The target is the DNA translocase FtsK from Vibrio.

Target sequence: MPNNQESANNEQADSGENDELDSLFGEARAFVIETRRASVAALQRHFKIGYNRADRIMEQLEITGNVSTVGANGGREVLVAPQEAK

Starting nanobody, numbered sequentially along the chain: QVQLQESGGGLVQAGGSLRLSCAASGHISSINLVGWFRQAPGKEREFVGAIVLEGDVTSYADSVKDRFTISRDNAKNTVYLEMNNLKPEDTAVYYCAAGRLSRRPVSNEKAYSYWGQGTQVTVSS

Nothing here has been assayed, and all structures and effects on binding are model predictions.

With Glu54Gln in place, the binder is predicted to outperform the starting sequence. In CDR2, Glu54 sits near the like charge of target Glu20, whereas the neutral glutamine rests against target Leu21 and hydrogen-bonds to its backbone. Relief of repulsion is a likely explanation, and this candidate becomes the parent sequence.

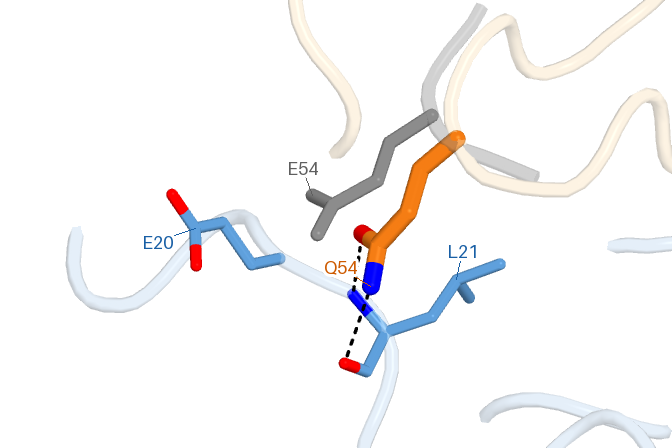
Glu54Gln beside target Glu20 and Leu21, with the old side chain gray, the new one orange and target residues blue. Throughout, dashed lines are the polar contacts of just the one model drawn; only those that persist from model to model count as bonds in the text.

In terms of binding, Asn32Gly/Arg103Lys/Val106Gly presumably makes the binder far inferior to the parent sequence. In the parent, Asn32 of CDR1 hydrogen-bonds to the backbone of target Asp19, while in CDR3 Arg103 forms a salt bridge with target Glu59 and Val106 lies against target Thr64. The candidate has no reliable placement, and any of the three changes could be responsible.

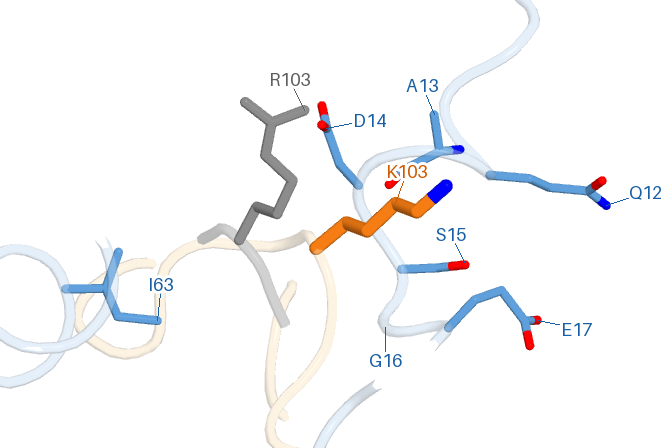
Arg103Lys, overlaid on the parent pose, with target Gln12 to Glu17 and Ile63.

The predicted binding call for Arg100Tyr/Leu101Ile/Arg104His, all in CDR3, is a loss. Tyrosine gives up the salt bridge from Arg100 to target Asp19. Isoleucine keeps Leu101's packing on target Glu20 and Leu21 and adds a backbone hydrogen bond to Asp19, but loses target Ile63. Position 104 remains peripheral, and a new contact between binder Val57 and target Arg29 evidently does not compensate.

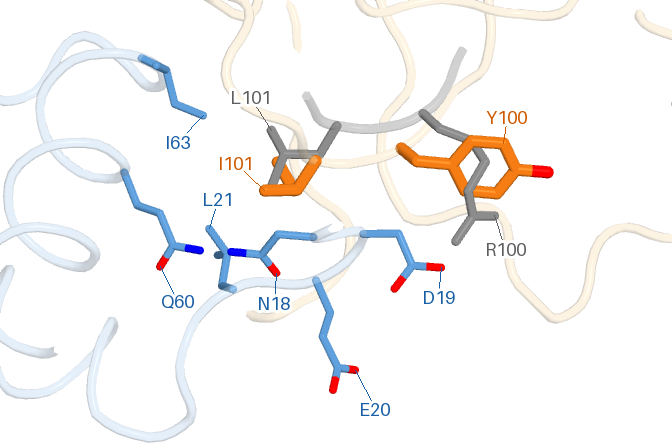
Leu101Ile and Arg100Tyr with target Asn18 to Leu21, Gln60 and Ile63.

Carrying Val57Ala/Val106Pro, the binder is expected to underperform the parent sequence severely, and no dependable complex emerges. Val57 in CDR2 ordinarily covers target Phe25 and Thr64, and alanine offers less nonpolar surface. Val106 shares a backbone hydrogen bond with target Ile63, which proline, rigid and lacking an amide hydrogen, could disrupt.

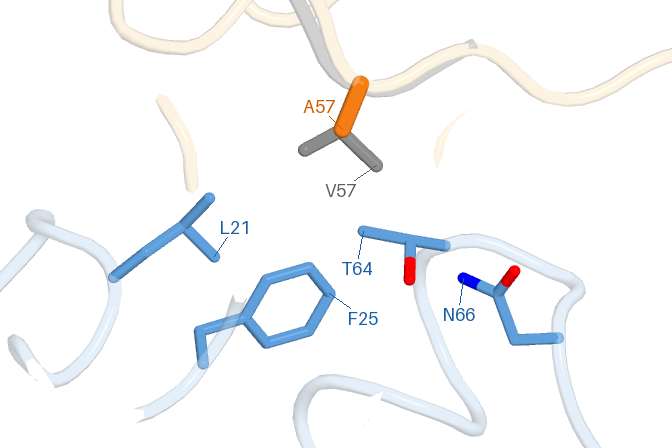
Val57Ala, overlaid on the parent pose, with target Leu21, Phe25, Thr64 and Asn66.

Thr58Val/Leu101Lys/Arg104His presumably leaves the binder far inferior to the parent sequence. Thr58 and Arg104 only graze the target, whereas Leu101 nestles among target Asp19, Glu20, Leu21 and Ile63. A charge may suit this partly hydrophobic site poorly despite the nearby acids, although the pose is too uncertain to confirm this.

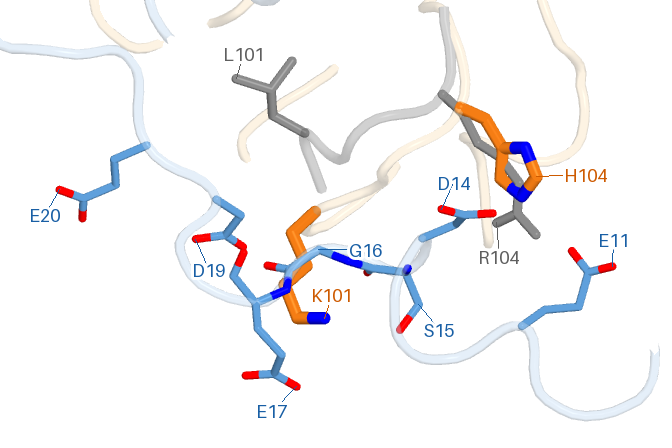
Leu101Lys and Arg104His, overlaid on the parent pose, with target Glu11, Asp14 to Glu17, Asp19 and Glu20.

For Arg100Lys, the computed binding call is essentially no change. Lysine preserves the positive charge but makes no lasting contact, so the salt bridge to target Asp19 appears dispensable, at least while the charge remains. The parent keeps its arginine.

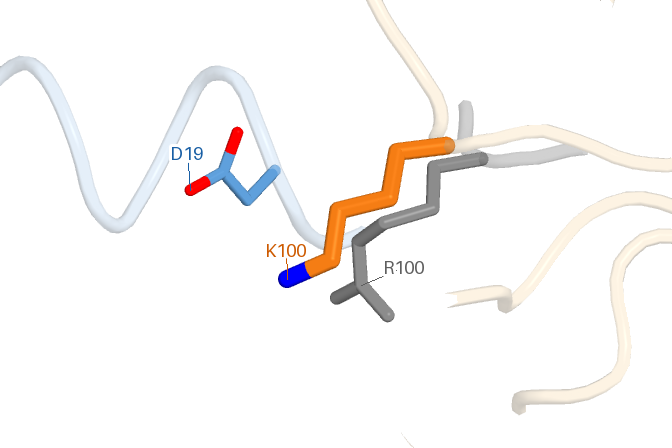
Arg100Lys beside target Asp19.

With Ile28Thr/Leu53Phe/Gln54Glu, the binder is predicted to underperform the parent sequence. Positions 28 and 53 have no persistent target contact before or after, and Glu54 retains the glutamine's packing and hydrogen bond at target Leu21. The contacts therefore do not explain the loss, though restoring a negative charge near an acidic loop is a plausible cause.

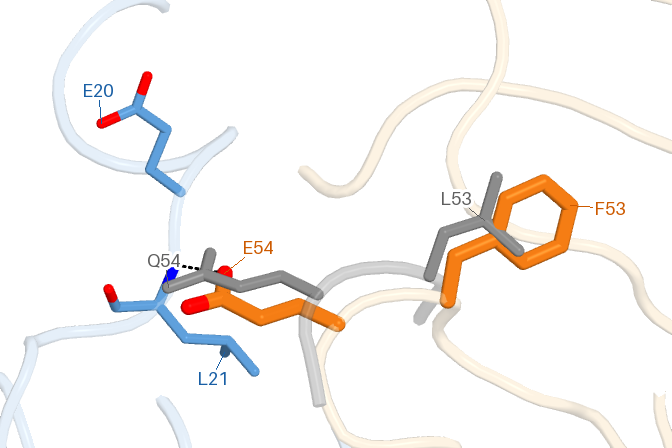
Gln54Glu and Leu53Phe with target Glu20 and Leu21.

As a partner for the target, the Asn32Asp/Ser102Tyr candidate is presumably far inferior to the parent sequence. Aspartate cannot donate a side-chain hydrogen bond as Asn32 may to the backbone of target Asp19, and it brings a like charge. Tyrosine adds bulk where the small Ser102 in CDR3 meets target Ser15. Either could account for the absence of a well-defined pose.

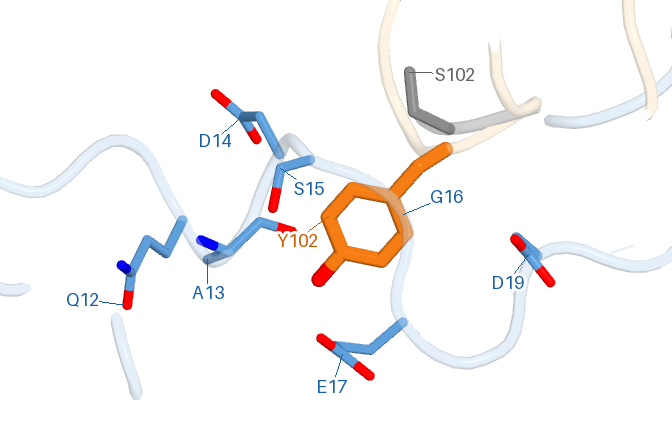
Ser102Tyr, overlaid on the parent pose, with target Gln12 to Glu17 and Asp19.

The predicted binding call for Arg103Val is a large loss. Arginine lies along target Glu59 and pairs with its carboxylate, while valine has neither the reach nor the charge to do so. This change alone leaves the binder without a credible placement, suggesting that Arg103 anchors CDR3 to the target helix.

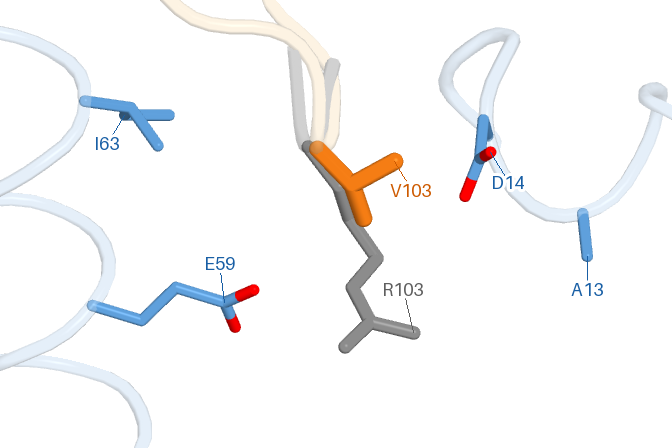
Arg103Val, overlaid on the parent pose, with target Ala13, Asp14, Glu59 and Ile63.

With Leu101Asn/Pro105Asp in CDR3, the binder is expected to fall far short of the parent sequence. Asparagine puts a polar amide where leucine meets target Leu21 and Ile63. Pro105 only brushes Ile63, but aspartate there would add negative charge near an acidic helix. Both explanations are tentative, since the model cannot settle on a complex.

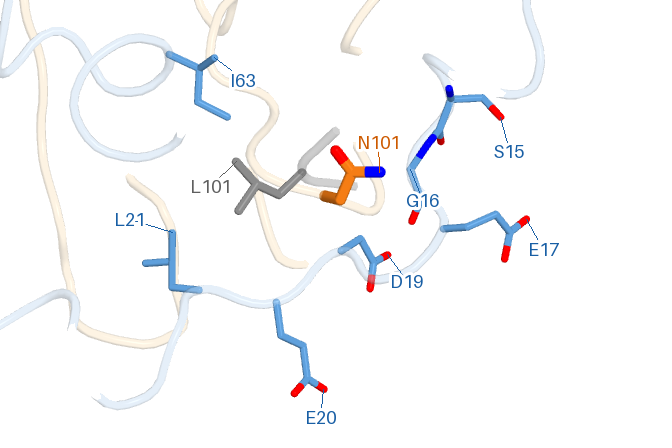
Leu101Asn, overlaid on the parent pose, with target Ser15 to Glu17, Asp19 to Leu21 and Ile63.

Leu101Tyr/Arg103Leu/Val106Leu presumably renders the binder much inferior to the parent sequence, again with no trustworthy pose. Leu103 cannot form the salt bridge to target Glu59, and tyrosine may crowd the site beside target Leu21. Because replacing Arg103 is already damaging on its own, the result says little about the larger side chain at 106, next to target Thr64.

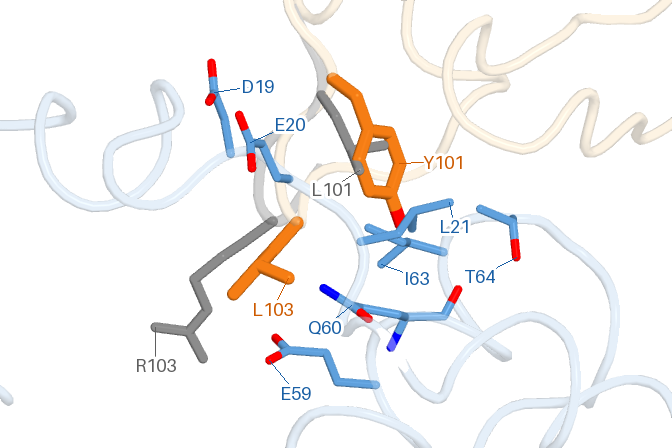
Leu101Tyr and Arg103Leu, overlaid on the parent pose, with target Asp19 to Leu21, Glu59, Gln60, Ile63 and Thr64.

For Ser59Pro/Arg100His/Ser102Ile, the modelled binding call is a large loss. Pro59 in CDR2 sits more closely on target Thr64 than serine does, but His100 trades the salt bridge with target Asp19 for a glancing contact with Asp14. Ile102 leaves target Ser15 and only skims Ile63. The binder shifts on the target, apparently to a poorer fit that cannot be traced to one change.

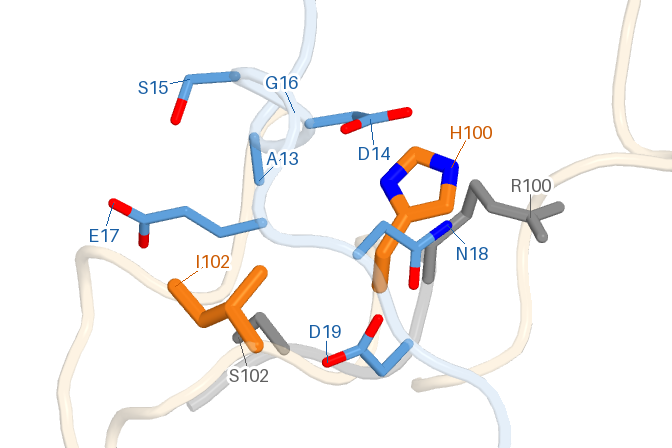
Arg100His and Ser102Ile with target Ala13 to Asp19.

With Gly55Met/Val106Leu/Glu109Pro in place, the binder is predicted to outperform the parent sequence. Methionine in CDR2 reaches target Leu21, where glycine makes no stable contact, and binder Gln54 now also lies against target Glu20. Leu106 preserves the backbone bond to target Ile63 and the packing on Thr64. Position 109 in CDR3 stays out of contact but sheds a negative charge. Added hydrophobic burial and reduced repulsion may both contribute, and all three changes enter the parent sequence.

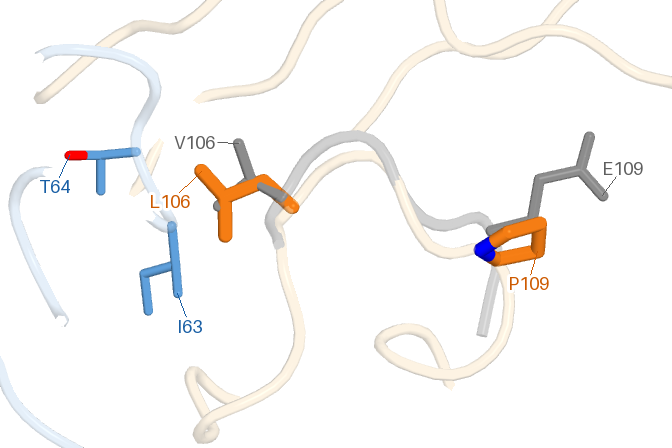
Val106Leu and Glu109Pro with target Ile63 and Thr64.

In terms of binding, Asn32Val/Ser59Tyr/Arg103Asn presumably makes the binder far inferior to this new parent. Asn32 and Ser59 hydrogen-bond to the backbone of target Asp19 and Thr64 respectively, roles for which valine is too nonpolar and tyrosine probably too long. Asparagine also shortens and neutralizes the side chain that spans target Asn18 and Glu59. The candidate cannot be placed with confidence.

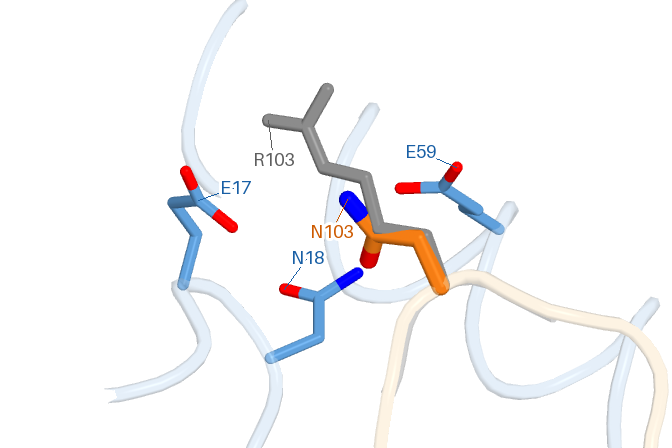
Arg103Asn, overlaid on the parent pose, with target Glu17, Asn18 and Glu59.

The computed binding call for Leu106Ala is a large loss, with no reliable pose remaining. Alanine could in principle keep the backbone hydrogen bond to target Ile63, but it offers little to cover target Thr64. Since both valine and leucine support the complex, this position seems to need aliphatic bulk to hold that bond in place.

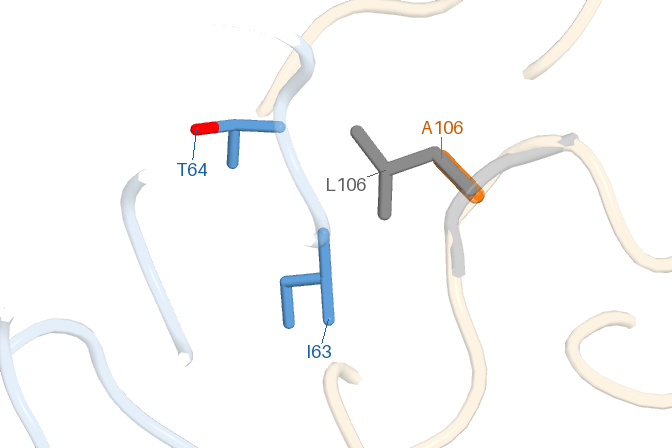
Leu106Ala, overlaid on the parent pose, with target Ile63 and Thr64.

With Val52Met in CDR2, the binder is predicted to underperform the parent sequence by a wide margin. Methionine retains valine's contact with target Leu21 and extends to Thr64, so lost contacts do not explain the result. The longer, more flexible chain may strain a site that the compact valine already fills.

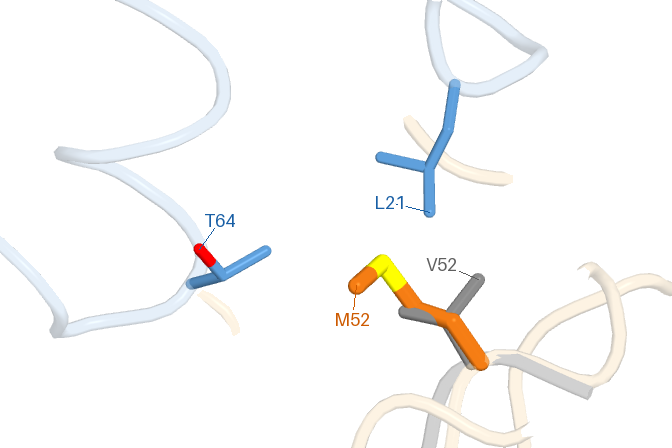
Val52Met with target Leu21 and Thr64.

Leu53Phe/Pro105Lys presumably makes the binder superior to the parent sequence. Position 53 remains out of steady contact, while lysine replaces proline's slight touch on target Ile63 with packing against both Glu62 and Ile63. A long, positive side chain suits this acidic helix and is the likelier source of the gain, although it is not tested alone. Both changes are kept.

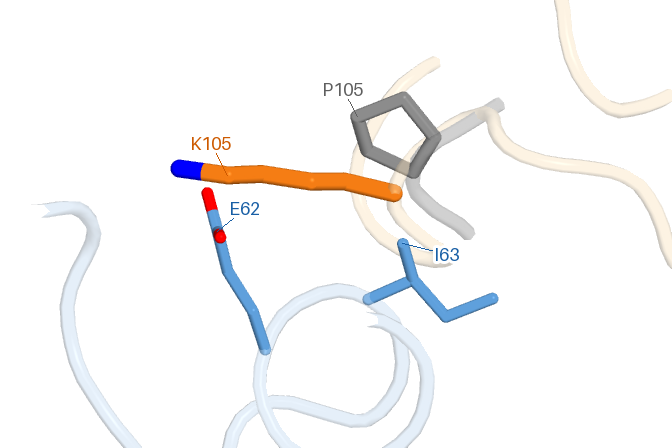
Pro105Lys with target Glu62 and Ile63.

The best design overall carries Leu53Phe/Glu54Gln/Gly55Met/Pro105Lys/Val106Leu/Glu109Pro. It has a confidently modelled interface and is predicted to bind far better than the starting nanobody.

Final sequence: QVQLQESGGGLVQAGGSLRLSCAASGHISSINLVGWFRQAPGKEREFVGAIVFQMDVTSYADSVKDRFTISRDNAKNTVYLEMNNLKPEDTAVYYCAAGRLSRRKLSNPKAYSYWGQGTQVTVSS

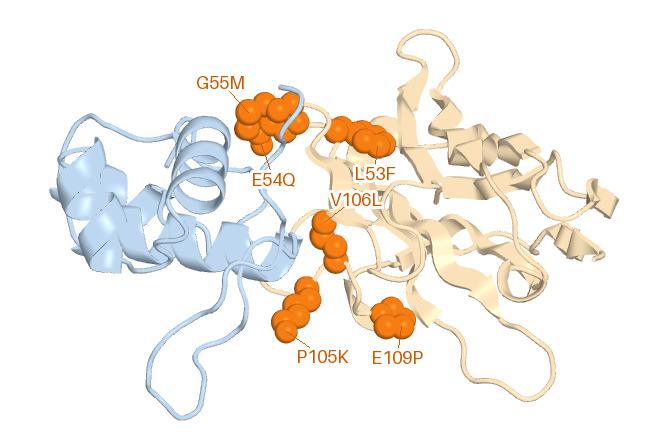
The final complex, with the target pale blue, the binder pale orange and the side chains that differ from the start as orange spheres.

The predictions favor a binder that covers the target's hydrophobic patch and complements the acids around it. Target Leu21 and Phe25 are met by nonpolar side chains in CDR2: a compact valine at 52, with Met55 and Val57 alongside. From CDR3, Leu101 lies against target Asp19 to Leu21, and position 106 needs an aliphatic residue such as leucine or valine over target Thr64, with its backbone bonded to Ile63. Arginine at 103, facing target Glu59, appears central, since every candidate replacing it fares much worse. Lysine at 105 suits target Glu62, and position 100 accepts arginine or lysine. Neutral polar residues, Asn32, Gln54 and Ser59, supply hydrogen bonds to the target backbone.

The predictions argue against negative charge near the target's Asp19 and Glu20, a shortened side chain at 106, methionine at 52 and loss of Arg103. Replacing Asn32, Leu101 or Ser102 also looks unfavorable, although that evidence comes only from combined changes.